# Changing an antibody Fv against the DUF6483 family protein of Thermocaproicibacter melissae

Target sequence: MFYENDWVMRQINMLVQFAARVIFHKDTVEYDIEDESNLTDTDDLYLKIQKLLQEGKICEAEDLLFENRSDTEAYLTLALDFYQKLSKMSDEELEQHNFSRQEIYDGLKEVLFRFKGMPELPVEL

Starting Fv (chains H: and L:, each numbered sequentially; target residues carry no prefix): VH: EVQLVQSGGGLVQPGRSLRLSCTASGFDSSRWSISWVRQAPGKGLEWVGFIRKESNGYTTEYAASVKGRFTISRDDSKSIAYLQMNSLKTEDTAVYYCTRGLRPLDYWGQGTLVTVSS VL: DVVMTQSPLSLPVTPGEPASISCRSSQSLLSSYGLDWLDWYLQKPGQSPQLLIYLGSVRKSGVPDRFSGSGSGTDFTLKISRVEAEDVGVYYCMQTINLPPLTFGPGTKVDIK

The two are predicted to dock like this:
């Protein structure tokens, strides 16, 4: 339903902005590879996820993200970047790949809830 | 919009020097490495060198064919990268491109012709 | 040194038909992390090169889905599912497995026959 998607999108945007402000003291967050000639493990994860997303394998990309969960700021940045990119896809694009805006919200909540150093979230479970 | 706008080319005699400029806009240049690639008339692409981004200390690497003669530098306060070409040879005649990144090279300047001829 | 080769060097095409370009490297481009460090670039007549595909198969944003990359290790293929007139130009593969250096293939000229 269109109204449900509006509410879910507002929650997604709020959580991203909350994490960006509270943890990174920024308005927005995007993942950046610092040294292209000497990749970190998180850079490798990022590149593998981008490749899966290009192939339309959204569920597999999210699975890989959680399988490699870490308490580092680099990982949190990657996870926020991932869900922001998904939120910009159309409903049709998400559905074609067996994903939904509710799953974006649920995944984002799980990442934030599990991140050590995250203050109390502005949402209920 | 990401753009790389080049300047500084021309005709020079062998043994002389020339400096090319590459002005970046639409992105934070300090977060990106810059590569230089050249193309001799009627030939393929040849990597020249690169300068790493601020977080990597602006270190540089060069192709063997230009090492010791060419120097890459940058001024992120002006969003400009430079290719200083010294001791130019006729074999250096090419269109020179600046590009964003190391792998991949995702945005390219318009190219600047350098002709080294007596 | 990594040597890059392409075949064919010249490829006449008919609009609407598929096309395929091969790129081979003298050394594996597959990293220990399982990523293939091979890019594809197109240089249209009179223009600067543009990135099409990186990491062997990832399309750059804005590149039409008729372009696809495949292969791994030492053998890579660029495919155009339905060639359009605007696809003419020279296609280069490039390796970055152990940079420096960056090494381009010799190019494949695609032209309307």
């Amino acid at each position: 339903m269109f109204y449900e998607n509006d509410w879910v999108m507002r929650q997604i945007n709020m959580l991203v902005q909350f994490a960006a402000r509270v943890i990174f003291h920024k308005d927005t967050v995007e993942y950046d590879i610092e040294d292209e000639s000497n990749l970190t493990d998180t850079d490798d994860l990022y590149l593998k996820i981008q490749k899966l997303l290009q192939e339309g394998k959204i569920c597999e990309a999210e699975d890989l993200l959680f399988e490699n969960r870490s308490d580092t700021e680099a990982y949190l940045t990657l996870a926020l970047d991932f869900y922001q990119k998904l939120s910009k896809m159309s409903d049709e694009e998400l559905e074609q790949h067996n994903f939904s805006r509710q799953e974006i919200y649920d995944g984002l909540k799980e990442v934030l809830f599990r991140f050590k150093g995250m203050p109390e979230l502005p949402v209920e479970l | 919009e990401v753009q790389l706008v080049q300047s500084g080319g021309g005709l020079v005699q062998p043994g002389r020097s020339l400096r090319l400029s590459c002005t970046a806009s639409g992105f934070d240049s300090s977060r990106w490495s810059i590569s230089w690639v050249r193309q001799a008339p009627g030939k393929g692409l040849e990597w020249v060198g690169f300068i790493r981004k601020e977080s990597n200390g602006y270190t540089t690497e060069y192709a063997a064919s230009v090492k010791g003669r060419f120097t890459i530098s940058r001024d992120d306060s002006k969003s400009i990268a430079y290719l200083q070409m010294n001791s130019l040879k006729t074999e250096d005649t090419a269109v020179y491109y600046c590009t964003r990144g190391l792998r991949p090279l995702d945005y390219w300047g318009q190219g600047t012709l350098v002709t080294v001829s007596s | 040194d990594v040597v890059m080769t392409q075949s064919p060097l010249s490829l006449p095409v008919t609009p609407g038909e598929p096309a395929s370009i091969s790129c081979r490297s003298s050394q594996s481009l597959l990293s220990s992390y399982g990523l293939d460090w091979l890019d594809w670039y197109l240089q249209k007549p009179g223009q600067s090169p543009q990135l099409l595909i990186y990491l062997g198969s990832v399309r750059k944003s804005g590149v039409p889905d008729r372009f696809s990359g495949s292969g791994s290790g030492t053998d890579f293929t660029l495919k155009i599912s339905r060639v359009e007139a605007e696809d003419v130009g020279v296609y280069y593969c490039m390796q970055t497995i152990n940079l420096p250096p960056l090494t381009f293939g010799p190019g494949t000229k695609v032209d309307i026959k």

Every structure and outcome here reflects a prediction model's view of the interface, and none was measured in a lab.

## CDR-H3, CDR-L1 and CDR-L2

Step 1 was H:L102->Y/L:L35->I, and its predicted binding outlook was strongly negative. H:L102 in CDR-H3 had rested against the target's loop residue E36, and L:L35 in CDR-L1 against helical L47. The variant could not be placed reliably. A bulky ring or a beta-branched side chain may have fitted poorly, but the pairing hid which mattered.

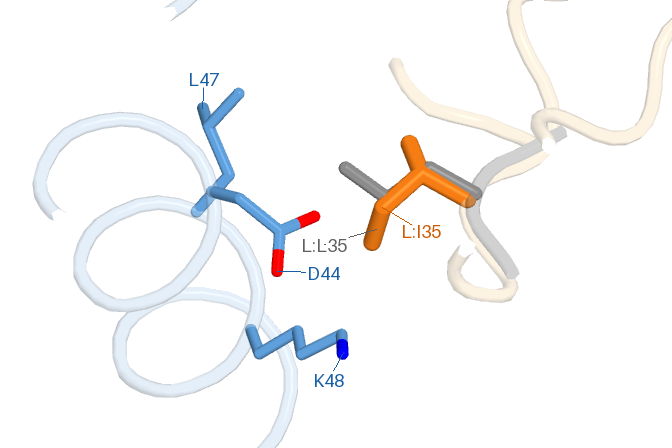
L:L35->I near D44, L47 and K48, overlaid on the parent's pose, with the old side chain gray, the new one orange and target residues blue. Dashes in these pictures mark polar contacts in a single prediction; the text counts only contacts that most of the models share.

Step 2 tried L:S57->R/L:R59->I, and the predicted outcome was a large loss of affinity. Both CDR-L2 residues had only grazed the target, L:S57 at K51, Q54 and E55, and L:R59 at Q54. No dependable pose emerged. Arginine beside K51 might have been repelled, though such faint contacts explained little.

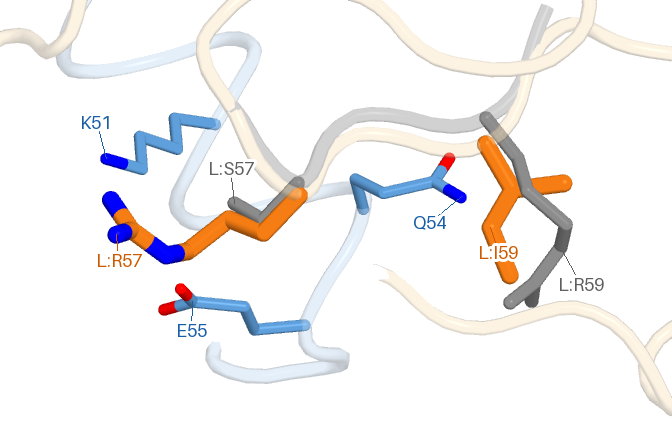
L:S57->R/L:R59->I near K51, Q54 and E55, overlaid on the parent's pose.

## The heavy chain and the acidic loop

In step 3, the H:S55->K variant was modelled as a stronger binder than the parent sequence. The CDR-H2 serine had just brushed E34, whereas lysine formed a salt bridge with D32, and H:N56 gained a hydrogen bond to the E34 backbone. A long, positive side chain plausibly suited a loop carrying D32, E34, D35 and E36. The change was carried forward.

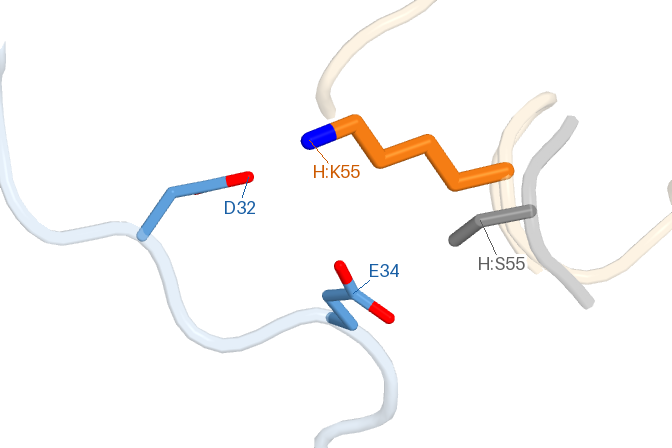
H:S55->K with D32 and E34.

The thing to know about step 4, H:R103->L, is that it greatly weakened the predicted interaction. This CDR-H3 arginine had hydrogen-bonded to the E36 backbone and leaned on L39. With leucine, the model found no convincing arrangement. Leucine has neither a side-chain donor nor a positive charge, so hydrophobic contact alone was probably insufficient here.

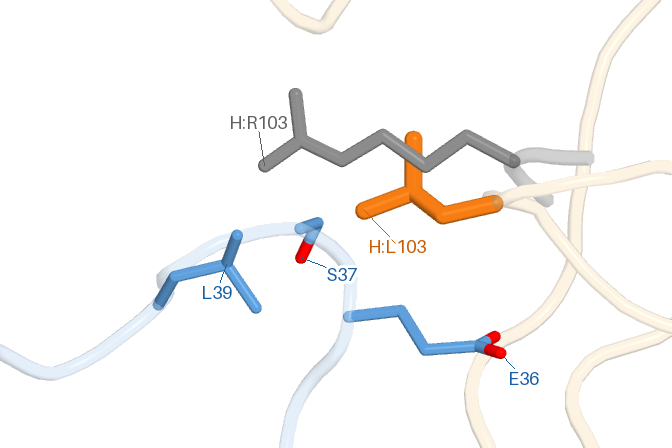
H:R103->L with E36, S37 and L39.

I'd call step 5, H:N56->S/H:L102->V, a loser for predicted binding. Serine kept the bond to the E34 backbone but gave up contact with D35, and the shorter valine scarcely reached E36. H:R31 gained a salt bridge with E30, while L:Y33 lost hydrogen bonds to D41 and K48. Thinner packing could explain the drop, although neither change was tested alone.

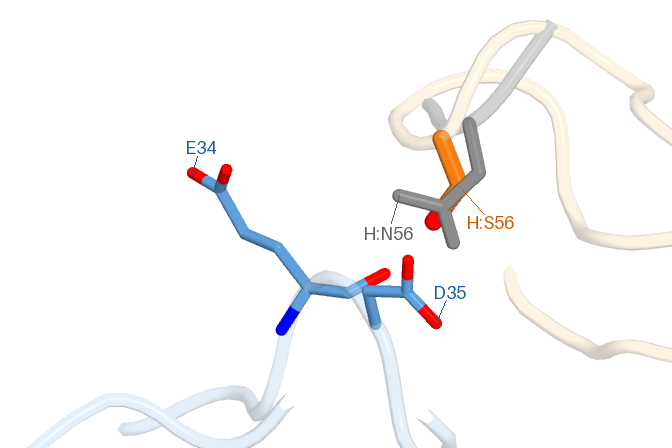
H:N56->S with E34 and D35.

## The light chain at the helical face

For predicted binding, step 6's L:L35->I/L:S57->W was severely detrimental. L:L35 had lain against L47 and K48, and L:S57 had hydrogen-bonded to K51. The variant had no trustworthy pose. Isoleucine's recurrence from step 1 made it a suspect, but replacing a small polar residue with tryptophan could also have been responsible.

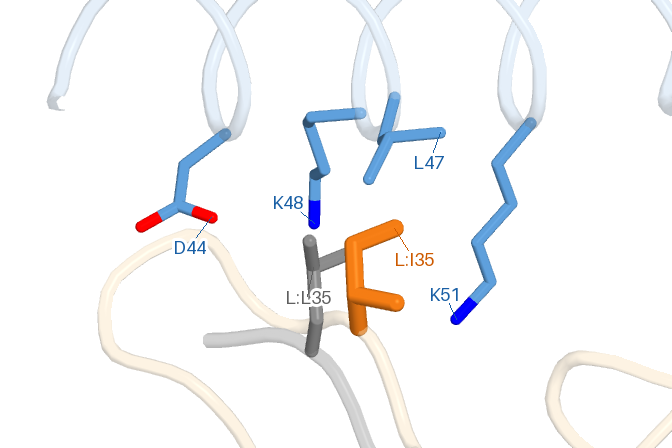
L:L35->I with D44, L47, K48 and K51.

## CDR-H2

Step 7 was H:R52->Q/H:N56->S, with a positive predicted binding outlook. Arginine had made a salt bridge with D35 and a hydrogen bond to S37. Glutamine hydrogen-bonded to both and to the E36 backbone, while serine again held the E34 backbone and let go of D35. H:F50 settled against S37 and H:K53 against E36, H:R31 swapped D32 for E30, and L:Y33 lost D41.

Glutamine can both donate and accept hydrogen bonds, which may have fitted this loop better than charge did. The credit belonged to the pair, and both entered the parent sequence.

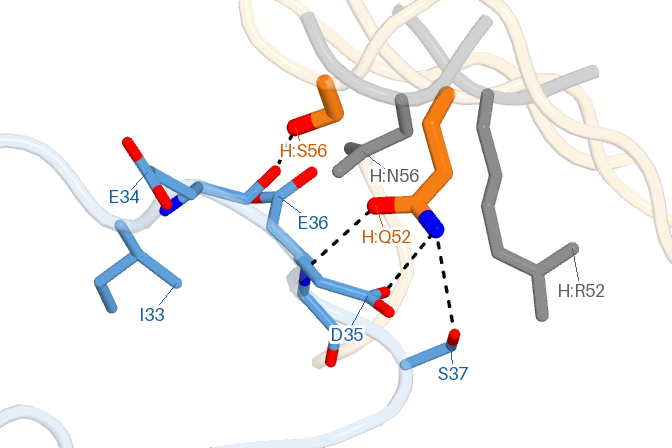
H:R52->Q/H:N56->S with I33, E34, D35, E36 and S37.

Step 8, H:G57->D, came with no predicted change in affinity. Neither residue made lasting contact with the target, which probably explained why an extra negative charge was tolerated. H:K55 gained some contact with D32, but the parent sequence stayed.

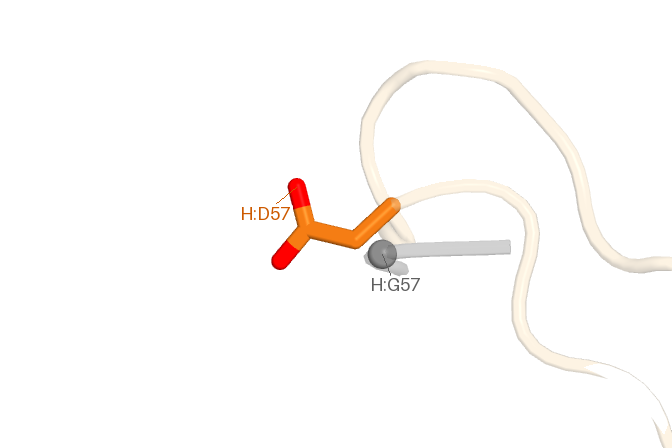
H:G57->D, with no target residue near enough to draw.

## CDR-L1 and CDR-H1

In step 9, the L:W37->R variant was modelled as roughly equivalent to the parent sequence. The CDR-L1 tryptophan had covered L39 and L47, whereas arginine formed a salt bridge with D44. L:Y33 also met D41, and L:S57 bonded to K51. Polar gains seemed to offset the lost hydrophobic packing, and tryptophan stayed.

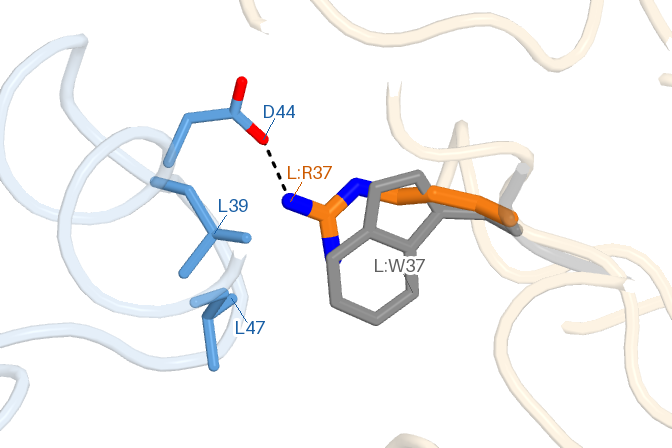
L:W37->R with L39, D44 and L47.

Step 10, H:S33->H, weakened the predicted interaction. The CDR-H1 serine had hydrogen-bonded to E36, and histidine merely pressed against it. Although H:R103 gained a salt bridge with E36, H:F50 and H:Q52 lost S37, and H:K53 lost its bond to the I33 backbone. The larger ring may have nudged the loop away from CDR-H2.

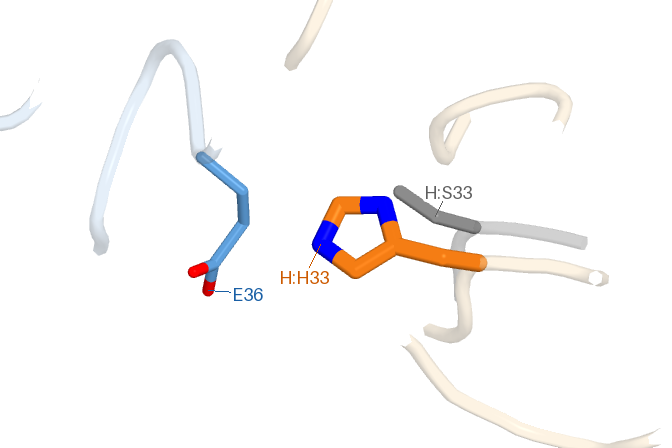
H:S33->H with E36.

I'd call step 11, L:Y33->F/L:L35->R, a heavy loser for predicted binding. L:Y33 in CDR-L1 had nestled among D44, L45, K48 and N68, hydrogen-bonding to N68 and, through its backbone, to D44. L:L35 had touched L47, K48 and K51. The model could not dock the variant with confidence. Losing the tyrosine hydroxyl and putting arginine beside lysines were both plausible causes.

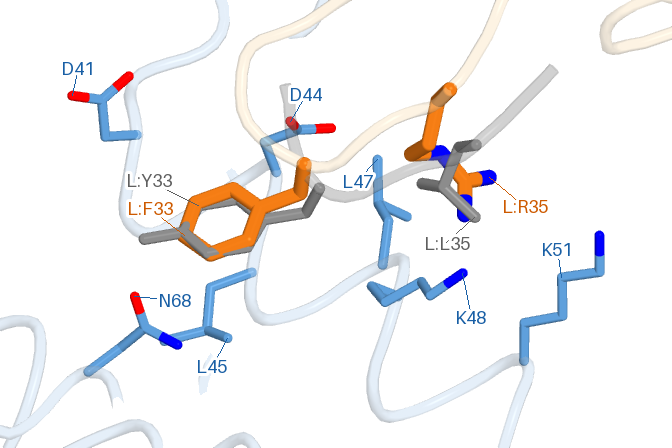
L:Y33->F/L:L35->R with D41, D44, L45, L47, K48, K51 and N68.

For predicted binding, step 12's H:F50->W/L:Y33->W was detrimental. At H:50 in CDR-H2, tryptophan met S37 as phenylalanine had. At L:33, it kept D44, L45 and N68 but lost K48 and the tyrosine's hydrogen bonds. Contacts from H:K53 to E36, H:L102 to S37 and L:S31 to D44 also disappeared. I suspected the L:33 change, without a single variant to confirm it.

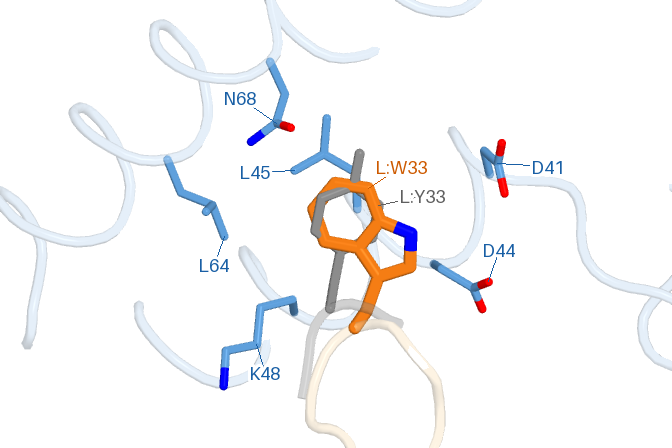
L:Y33->W with D41, D44, L45, K48, L64 and N68.

## CDR-L3 and the other loops

Step 13 was L:L99->V, and its predicted binding outlook was neutral. Both side chains sat against S37, so the shorter one apparently sufficed in CDR-L3. L:Y33 gained contact with D41 while H:K53 lost E36. The change was not kept.

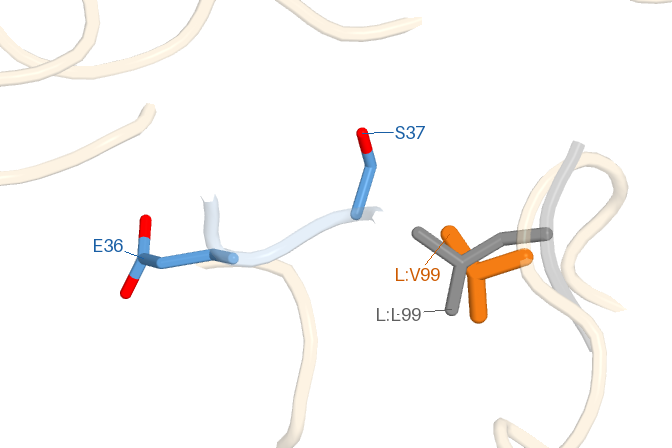
L:L99->V with E36 and S37.

Step 14 combined H:R31->K/L:S31->G, and the predicted outcome was a gain of affinity. H:R31 in CDR-H1 lost its salt bridge with E30, and L:S31 in CDR-L1 its hydrogen bond to D44, with neither replacement engaging the target steadily. L:Y33 gained packing and a hydrogen bond with D41 but lost its backbone bond to D44. L:S32 went from hydrogen-bonding to D44 to resting against it, and H:K53 lost E36.

Glycine may have let CDR-L1 reseat, but the contacts did not clearly explain the gain. Both changes were carried forward.

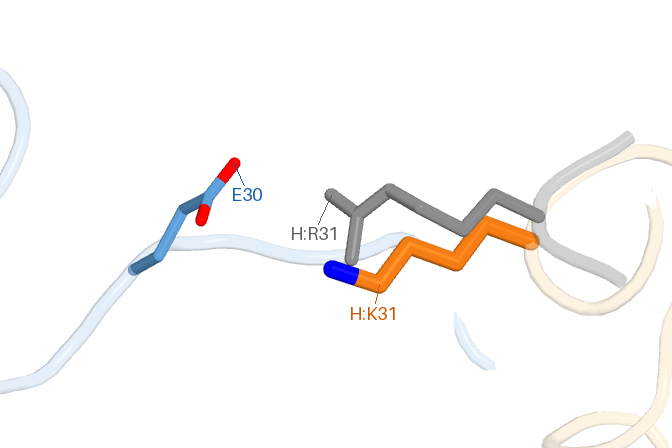
H:R31->K with E30.

In step 15, the H:Q52->R/H:K53->I variant was modelled as about equal to the parent sequence. Arginine regained the D35 salt bridge and kept S37, but lost the E36 backbone bond. Isoleucine gave up lysine's D32 salt bridge and I33 backbone bond, only skimming E34. H:S33 and H:S56 lost their hydrogen bonds, while H:L102 and L:L55 gained backbone bonds to E36 and K51. These trades may have cancelled out, and the parent sequence stayed.

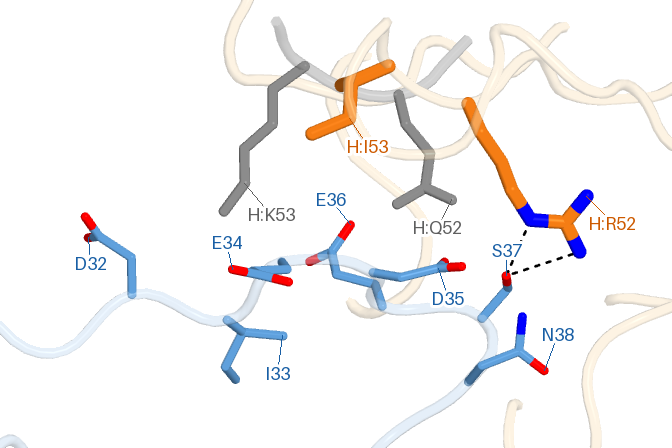
H:Q52->R/H:K53->I with D32, I33, E34, D35, E36, S37 and N38.

## The whole interface

The best design came from step 14 and carried H:R31->K/H:R52->Q/H:S55->K/H:N56->S/L:S31->G. It had a confidently modelled interface and was predicted to bind far better than the starting Fv.

Final sequence: VH: EVQLVQSGGGLVQPGRSLRLSCTASGFDSSKWSISWVRQAPGKGLEWVGFIQKEKSGYTTEYAASVKGRFTISRDDSKSIAYLQMNSLKTEDTAVYYCTRGLRPLDYWGQGTLVTVSS VL: DVVMTQSPLSLPVTPGEPASISCRSSQSLLGSYGLDWLDWYLQKPGQSPQLLIYLGSVRKSGVPDRFSGSGSGTDFTLKISRVEAEDVGVYYCMQTINLPPLTFGPGTKVDIK

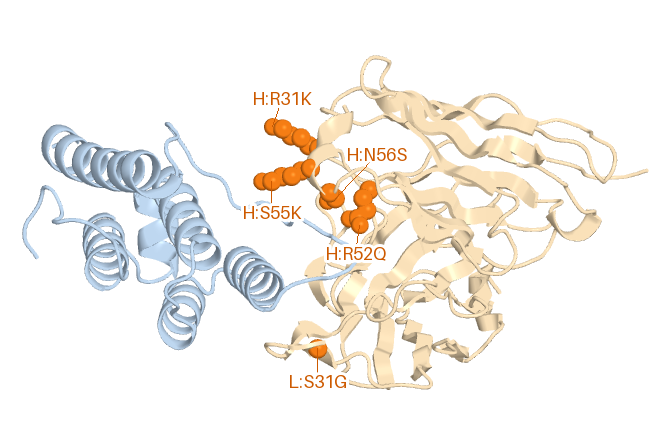
The final complex, with the target pale blue, the binder pale orange and side chains that differ from the start as orange spheres.

Along the acidic loop, the predictions favored well-placed donors: lysine at H:55 for D32, arginine at H:103 for the E36 backbone, and a small serine at H:33 for E36. Leucine at H:103 and histidine at H:33 each hurt on their own. Glutamine at H:52 and serine at H:56 were favored together. Positive charge was not needed everywhere, since H:K53 could be replaced when arginine returned at H:52.

On the helical face, the predictions favored tyrosine at L:33 among D41, D44, L45, K48 and N68, leucine at L:35 against L47, and serine at L:57 beside K51. Replacing these or H:L102 always fared worse, though only paired changes were tried, so I would avoid doing so without treating each as proven essential. L:37 accepted either aromatic packing or a salt bridge, and H:57 and L:99 tolerated the changes tried.